Changing an antibody against an Adlercreutzia response regulator

Our starting design is an antibody Fv, a pair of heavy-chain and light-chain variable domains, set against a largely helical site on a response regulator transcription factor from Adlercreutzia. The target sequence may cover just one domain of that protein. All the structures and outcomes here come from computation, and none has been measured.

The target: MAAVAVIAIVTLLVLNKREIDERWGLAFLGKRATEEDERSRLAHRCAEVATRGRLTPREGEVLELLAEGKSLSGVASELIIAEGTAKAHTRHIYEKLGINTRQELLDLLMAES

The starting design: VH: QVQLVQSGAEVKKPGSSVKVSCKASGGTLSNSLTSWVRQAPGQGLEWMGWIILAEDDTNYAQKFQGRVIITADESSNTAYMELNSLKSEDTAVYYCAKEGGGGGGGGGGGNEYGLAIWGQGTMVTVSS VL: DIVLTQTPLSLPVSLGDQASISCRSSQSVVDSDLGTYFHWYLQKPGQSPKLLIYKVSNRASGVPDRFSGSGSGTDFTLKISRVEAEDLGVYFCSQLDKDNRVTFGAGTKLELK

Folding the sequences together gives this model.
């Protein structure tokens, strides 16, 4: 009897703390956590798309950089590959995913599975 | 600086095959396009295909599809072009050419896109 | 396949002249998503081709500033402000399409009058 009541009180205090944190406390820090969560969510989405498209490991790396908004020259610089190679990888990604443009890639990444 | 050194001149009979090698030094072929381009005597440049060695990815010009095989060996840093069923009109200088950039010590010249580095050429003569 | 038409095919000059070489593509080589991969090469007698201008207007390493490239859409131009003896040879335009397939123009021979 008393142990059940104690568990109930502790549970209510935890739930209250979460509501308070969501409203006031962690709203300030939540913006930073939200940005980290979105970056993690994008990386996870890219991994899902890479798996379904049977992308090579290199193509998966290119996909992530394209999803982050890098240009082909930015992809090439980041991966230490030639720009023509980055373009070839991008074309193969598009072919494997059945798309033709970067906008279609971004739409695919934004859509639920 | 990256250099491409090709195998020596060859004389072939019609119907035979030729395999030309292209060895890179001072940088790697792995992270860039390596193209094969030929030039018949007194003629212009004709693209045959390319390979991205790290991905074993190839693309062939329509004219050569089915006759050309482009391969590469990462351990020897060498690309190869094999042309089958040779005809007299295949008499040409065959070049390998690498796009600029792609790491392996090539970072200093990394903004030169297009075929920045060319081999010396390999003369292939097809005659009976 | 994209066809590149160079004009003129032969360009006789005196040293110190200005020279202009035109290259026209059968369809636009501008890719708003991936960029414009239009290049110029110089082949001197008995030598391999050398990259001169990449991505329309960028000079390759060691190329003097008397060389300039321009153009868009289907029309591209290489200019030499003052021809020197070392500039003589055959100039080729080139492009990579969206599938990274390569074509060359037929060449323009820059030669002394």
């Amino acid at each position: 009897m008393a142990a059940v009541a104690v568990i109930a009180i502790v549970t209510l205090l935890v739930l209250n703390k979460r509501e308070i944190d969501e409203r006031w406390g962690l709203a300030f820090l939540g913006k930073r956590a939200t940005e980290e969560d979105e970056r993690s969510r994008l990386a996870h989405r890219c991994a899902e798309v890479a798996t379904r498209g049977r992308l090579t490991p290199r193509e998966g790396e290119v996909l992530e950089l394209l999803a982050e908004g890098k240009s082909l020259s930015g992809v090439a610089s980041e991966l230490i590959i030639a720009e023509g190679t980055a373009k070839a990888h991008t074309r193969h990604i598009y072919e494997k995913l059945g798309i033709n443009t970067r906008q279609e890639l971004l739409d695919l990444l934004m859509a639920e599975s | 600086q990256v250099q491409l050194v090709q195998s020596g001149a060859e004389v072939k009979k019609p119907g035979s095959s030729v395999k030309v090698s292209c060895k890179a030094s001072g940088g790697t072929l792995s992270n860039s396009l390596t193209s094969w381009v030929r030039q018949a005597p007194g003629q212009g440049l004709e693209w045959m295909g390319w390979i991205i060695l790290a991905e074993d990815d190839t693309n062939y010009a329509q004219k050569f599809q089915g006759r050309v095989i482009i391969t590469a060996d990462e351990s020897s840093n060498t690309a190869y072009m094999e042309l089958n069923s040779l005809k007299s009109e295949d008499t040409a200088v065959y070049y390998c050419a690498k796009e600029g950039g792609g790491g392996g010590g090539g970072g200093g010249g990394g903004n030169e896109y297009g075929l920045a580095i060319w081999g010396q050429g390999t003369m292939v003569t097809v005659s009976s | 396949d994209i066809v590149l038409t160079q004009t003129p095919l032969s360009l006789p000059v005196s040293l110190g002249d200005q020279a202009s070489i035109s290259c026209r593509s059968s369809q636009s080589v501008v890719d708003s998503d991936l960029g414009t991969y239009f290049h110029w090469y110089l082949q001197k007698p008995g030598q391999s081709p050398k990259l001169l201008i990449y991505k329309v207007s960028n000079r390759a390493s060691g190329v003097p500033d008397r060389f300039s490239g321009s153009g868009s859409g289907t029309d591209f131009t290489l200019k030499i402000s003052r021809v020197e003896a070392e500039d003589l040879g055959v100039y080729f335009c080139s492009q990579l399409d969206k599938d990274n397939r390569v074509t060359f123009g037929a060449g323009t021979k820059l030669e002394l009058k």

Residues are numbered sequentially along each chain, without an antibody numbering scheme. How does this design sit? Heavy-chain N31 lies against the target's loop at I81 and hydrogen bonds through its backbone to the target's A82 and T85. Heavy-chain L33, I52, E99 and Y113 gather around the target's A82 to T85, while heavy-chain E55 and D57 reach its R58, H89 and H92.

Light-chain Y37 and K55 meet the target's E83, with a hydrogen bond and a salt bridge respectively. Light-chain L34, Y37, D97 and N100 surround the target's K87, light-chain D99 pairs with its R91, and light-chain D33 reaches its Y94 and R102. Each mutant is made from, and compared with, the best design so far, which we call the template.

What happens with heavy-chain N31Y, in CDR-H1? It is predicted to improve binding. Like the asparagine, the tyrosine rests against the target's I81 and keeps the backbone hydrogen bonds to A82 and T85. Elsewhere, light-chain N100 gains a hydrogen bond to the backbone of the target's G84, and light-chain D99 loses its packing against R91. An aromatic ring may cover the greasy isoleucine better than a small amide does, but that is an inference, since the position's partners stay the same. This mutant becomes the template.

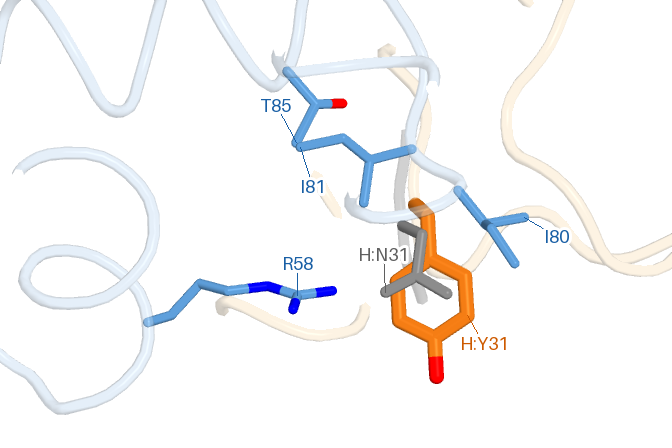
Heavy-chain N31Y beside the target's R58, I80, I81 and T85, with the old side chain in gray, the new one in orange and the target's residues in blue. Each close-up shows one of several predicted models, with close polar atoms joined by dashes; the text follows the consensus of the predictions, so the two can differ.

And if we make heavy-chain W50Y, in CDR-H2? Predicted affinity is lower. The tryptophan only grazes the target's A88, and the tyrosine grazes A88 and R91. The clearer difference lies across the chains, where light-chain D99 loses its salt bridge to the target's R91. Perhaps the larger ring helps hold that neighborhood in shape. We keep the tryptophan.

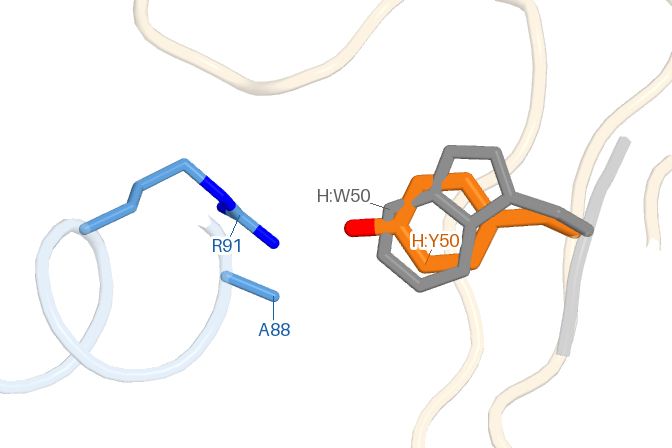
Heavy-chain W50Y with the target's A88 and R91.

What would you expect of light-chain L96I, in CDR-L3? The change is predicted to be harmless, with no real gain either. These side chains are hydrophobic isomers, and each just brushes the target's K87. The hydrogen bond from light-chain N100 to the target's G84 disappears at no evident cost, which suggests that it matters little. The template stays as it is.

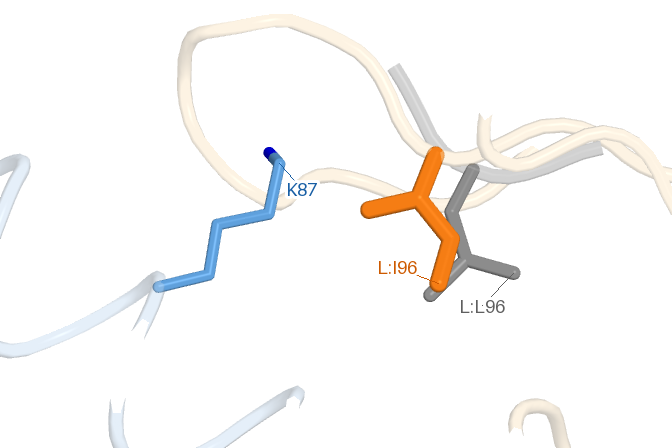
Light-chain L96I next to the target's K87.

How does heavy-chain G102M fare, in the glycine run of CDR-H3? It is predicted to impair binding. The glycine makes glancing contact with the target's I80, I81 and A82. Methionine extends that reach to A76 and S77, yet settles firmly against none of them. The loop may give up some of glycine's backbone freedom and get little in return, though the contacts alone do not explain the loss. Glycine stays.

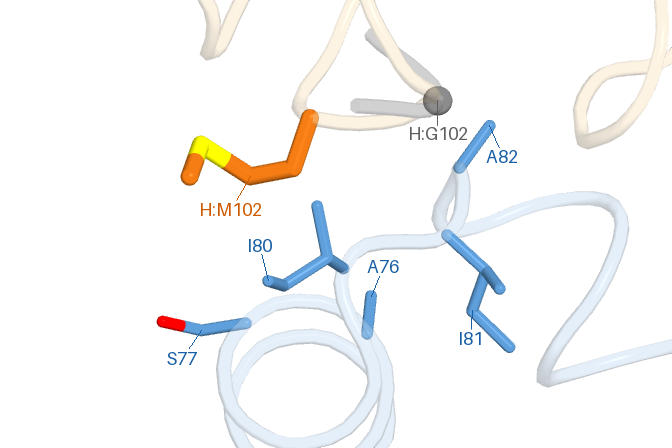
Heavy-chain G102M near the target's A76, S77, I80, I81 and A82.

What about light-chain Y37M, in CDR-L1? Predicted affinity is far lower. In the template the tyrosine lies against the target's K87, whereas the mutant cannot be placed on the target with any confidence, so we have no new contacts to read. A flat, rigid ring can support the hydrocarbon stem of a lysine, and flexible methionine may be a poor substitute. The tyrosine remains.

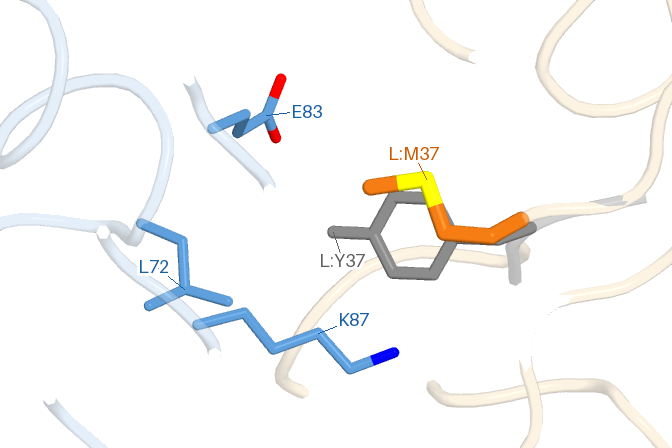
Light-chain Y37M, with the mutant laid onto the earlier design's pose, beside the target's L72, E83 and K87.

Where does heavy-chain G103A/Y113R, a pair in CDR-H3, take us? Together the changes are predicted to be harmless, leaving binding about where it was. Heavy-chain G103 skims the target's I80, and the alanine has no lasting contact. Heavy-chain Y113 lies against the target's E83 and G84, while the arginine leaves G84 and forms a salt bridge with E83.

In the light chain, D33 gains a salt bridge to the target's R102, Y37 meets its L72 and L96 meets its K87, while N100 loses the bond to its G84. So attractive new contacts need not add up to a better prediction. We cannot tell whether both changes are neutral or one offsets the other, and neither is carried forward.

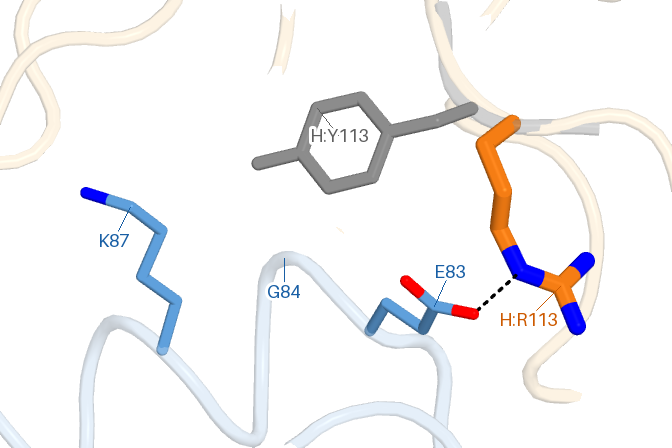
Heavy-chain Y113R with the target's E83, G84 and K87.

Suppose we make light-chain D33L, in CDR-L1: what follows? This is predicted to be harmful. In the current template the aspartate only lightly touches the target's Y94, N100, T101 and R102, and leucine actually fits more closely against Y94 and R102. But it also removes a negative charge beside an arginine, and this polar patch probably suits a carboxylate better than a hydrocarbon. We keep the aspartate.

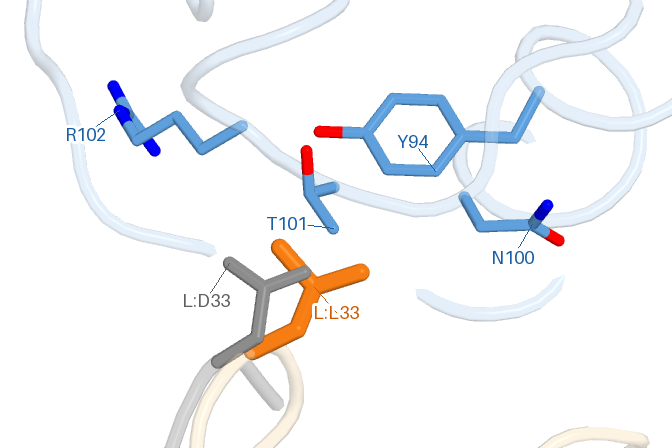
Light-chain D33L among the target's Y94, N100, T101 and R102.

What does heavy-chain Y113S do? Predicted affinity is higher. Serine stays against the target's E83 and gives up the tyrosine's contact with G84. Light-chain D33 gains the salt bridge to the target's R102, light-chain Y37 meets L72, light-chain L96 meets K87, and light-chain N100 loses its bond to G84.

One reading is that removing the ring lets the light chain settle closer. Yet the same shifts appear with G103A/Y113R, which brings no predicted gain, so they cannot be the whole explanation. A small side chain may simply fit more easily here. The serine joins the template.

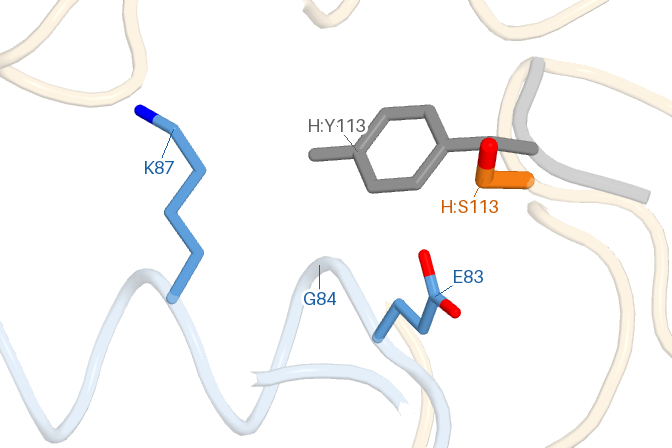
Heavy-chain Y113S with the target's E83, G84 and K87.

How about light-chain V56I/K98W, in CDR-L2 and CDR-L3? The pair is predicted to be helpful. Position 56 has no stable contact with the target as either valine or isoleucine. At position 98, lysine only brushes the target's K87 and R91, whereas tryptophan lies against R91 and Y94. A broad ring suits an arginine and a tyrosine as neighbors, and it also removes a positive charge from a positive patch. That makes tryptophan the likelier contributor, although the changes are not tested separately. Both enter the template.

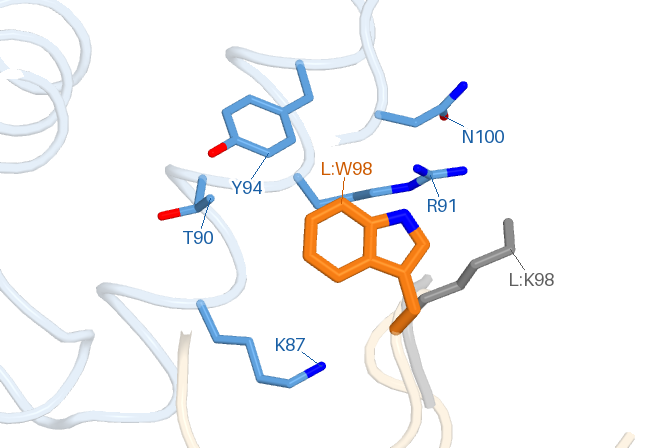
Light-chain K98W beside the target's K87, T90, R91, Y94 and N100.

What comes of light-chain Y37S/N100G? Predicted affinity falls. By now light-chain Y37 touches the target's L72, E83 and K87 and hydrogen bonds to E83, and serine offers only a hydrogen bond to K87. Light-chain N100 both bonds to and rests against that lysine, while glycine merely grazes R91.

The neighbors rearrange. Light-chain K55 moves against the target's E83, light-chain W98 meets K87, and the backbone bond to K87 passes from light-chain D97 to L96. Light-chain D99 loses its salt bridge to R91. The new contacts apparently do not make up for the lost ones, but we cannot divide the cost between the changes. Neither is kept.

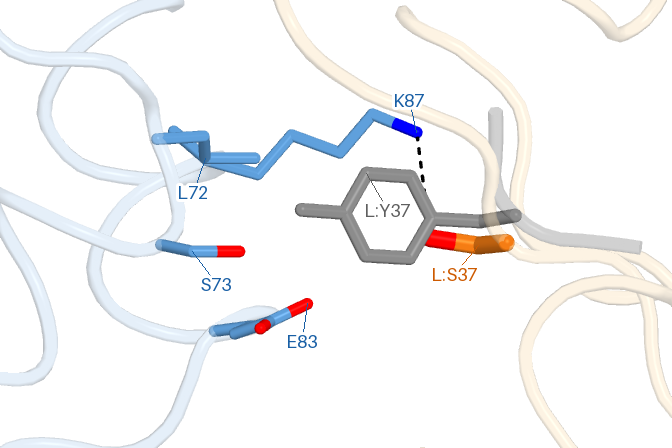
Light-chain Y37S with the target's L72, S73, E83 and K87.

What if heavy-chain L33Q comes together with light-chain D33L? The combination is predicted to impair binding severely. The heavy-chain glutamine keeps leucine's contact with the target's G84 and adds a backbone hydrogen bond to T85. The light-chain leucine touches the target's L66 and R102 but cannot form the aspartate's salt bridge.

Elsewhere, heavy-chain E55 pairs with the target's R58 and heavy-chain E99 bonds to T85, while heavy-chain S32 loses its backbone bond to T85 and heavy-chain D57 loses its packing against H92. Light-chain L34 slides from the target's L72 to T90. Since D33L alone is unfavorable in an earlier template, it probably contributes here, but the glutamine's share is unknown. The template is unchanged.

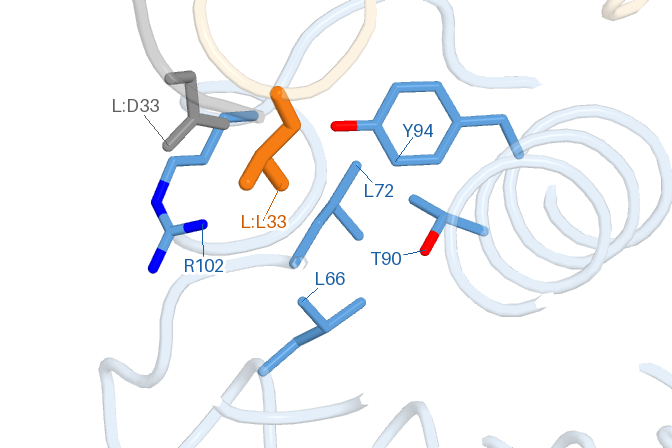
Light-chain D33L, with the old binder laid onto the new pose, near the target's L66, L72, T90, Y94 and R102.

With the target's R91 close by, how does light-chain W98E do? Predicted affinity is much lower. The ring's packing against the target's R91 and Y94 gives way to a backbone hydrogen bond to R91, and the glutamate forms no salt bridge. Light-chain D33 and D99 also lose theirs, to R102 and R91. New contacts from light-chain L34 to the target's T90 and from light-chain N100 to its A88 do not compensate. With lysine, tryptophan and glutamate all seen here, the position appears to want a broad surface more than either charge. Tryptophan stays.

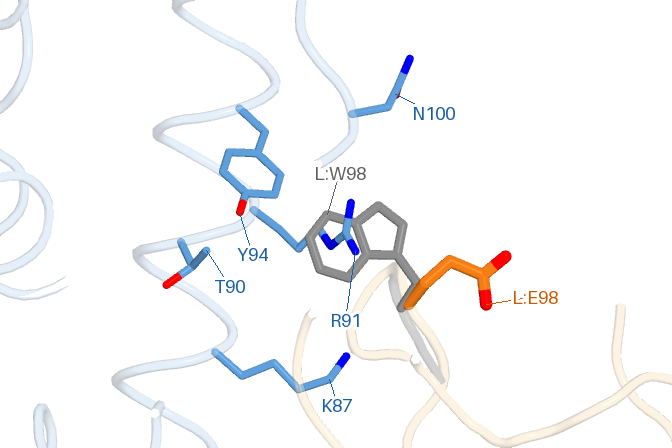
Light-chain W98E beside the target's K87, T90, R91, Y94 and N100.

What is your guess for light-chain L34F, in CDR-L1? It is predicted to be harmful. Leucine sits against the target's L72, and phenylalanine keeps that contact while adding T90 and Y94. The contacts do not account for this result. The rigid ring may fit awkwardly near light-chain W98, which also uses the target's Y94, but that is conjecture. We keep leucine.

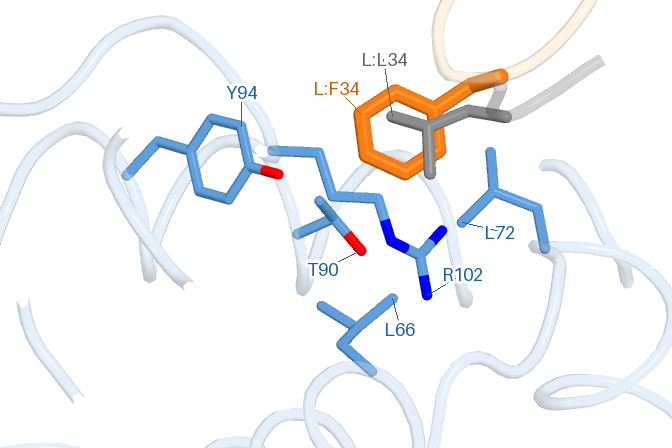
Light-chain L34F among the target's L66, L72, T90, Y94 and R102.

How does heavy-chain Y31D turn out? The change is predicted to impair binding greatly. Aspartate retains the contact with the target's I81 and the backbone bonds to A82 and T85, and even adds a salt bridge to R58. Neighboring heavy-chain S32 loses its backbone bond to T85. Asparagine, tyrosine and aspartate all make the same backbone bonds from position 31, so the difference probably lies in the side chain, with a ring suiting the isoleucine better than a small polar or charged group. The tyrosine is retained.

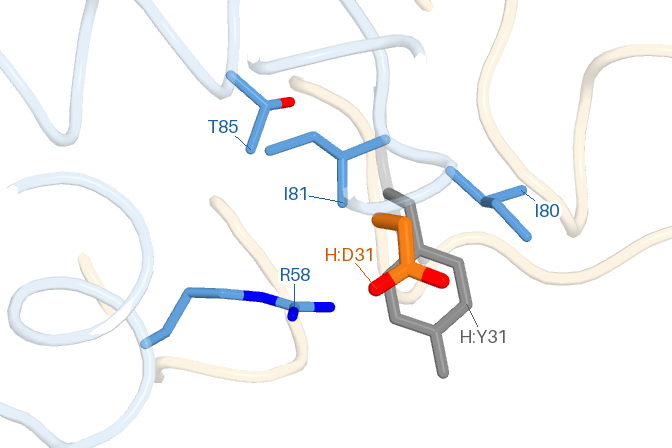
Heavy-chain Y31D with the target's R58, I80, I81 and T85.

And heavy-chain Y31D combined with light-chain Y37T? Again, predicted affinity is far lower. The aspartate keeps the contacts with the target's I81, A82 and T85, this time without the bridge to R58. The threonine has no lasting contact, leaving the target's L72, E83 and K87 without their tyrosine. Hydrogen bonds appear from heavy-chain L33 and E99 to the target's T85, and between the backbones of heavy-chain G103 and the target's I80, but they do not rescue the mutant. Y31D alone already brings a large predicted loss, so we cannot say how much the threonine adds. Neither change is kept.

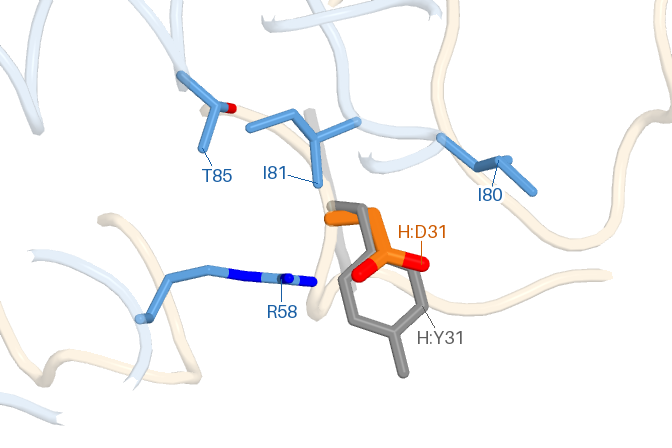
Heavy-chain Y31D, from the mutant that also carries light-chain Y37T, with the target's R58, I80, I81 and T85.

Which design comes out best overall? It is the one carrying heavy-chain N31Y/Y113S and light-chain V56I/K98W. Its predicted binding is far better than that of the starting design, and its interface is modelled with confidence, although light-chain D99 sits close to a like charge, the target's E95.

The final design: VH: QVQLVQSGAEVKKPGSSVKVSCKASGGTLSYSLTSWVRQAPGQGLEWMGWIILAEDDTNYAQKFQGRVIITADESSNTAYMELNSLKSEDTAVYYCAKEGGGGGGGGGGGNESGLAIWGQGTMVTVSS VL: DIVLTQTPLSLPVSLGDQASISCRSSQSVVDSDLGTYFHWYLQKPGQSPKLLIYKISNRASGVPDRFSGSGSGTDFTLKISRVEAEDLGVYFCSQLDWDNRVTFGAGTKLELK

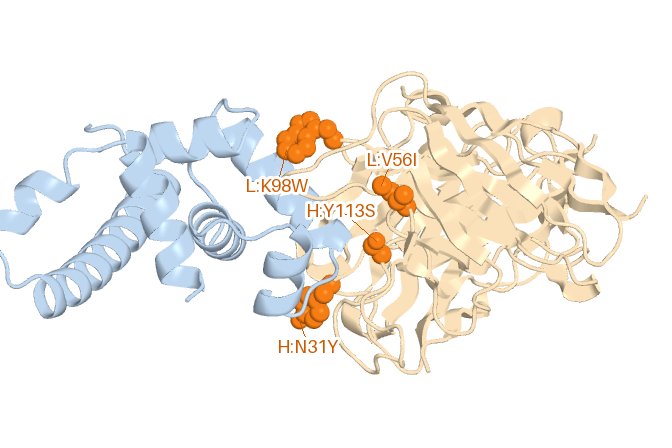
The whole final complex, with the target in pale blue, the binder in pale orange and the side chains that differ from the start as orange spheres.

So what does this target want from a binder? The predictions favor aromatic side chains at the main points of contact: tyrosine at heavy-chain 31 against the target's I81, tyrosine at light-chain 37 among its L72, E83 and K87, and tryptophan at light-chain 98 against its R91 and Y94. Around them, the best design keeps backbone hydrogen bonds to the target's A82, G84, T85 and K87, aspartates at light-chain 33 and 99 for its R102 and R91, and lysine at light-chain 55 for its E83. The predictions also favor a small serine at heavy-chain 113, tryptophan at heavy-chain 50, glycine at heavy-chain 102 and leucine at light-chain 34.

They argue against trading those aromatic rings for acids just because an arginine is near, against giving up the light-chain 37 tyrosine, and against a hydrophobic residue in place of light-chain D33. Extra bulk at heavy-chain 102 or light-chain 34 reaches more of the target, yet lowers predicted affinity.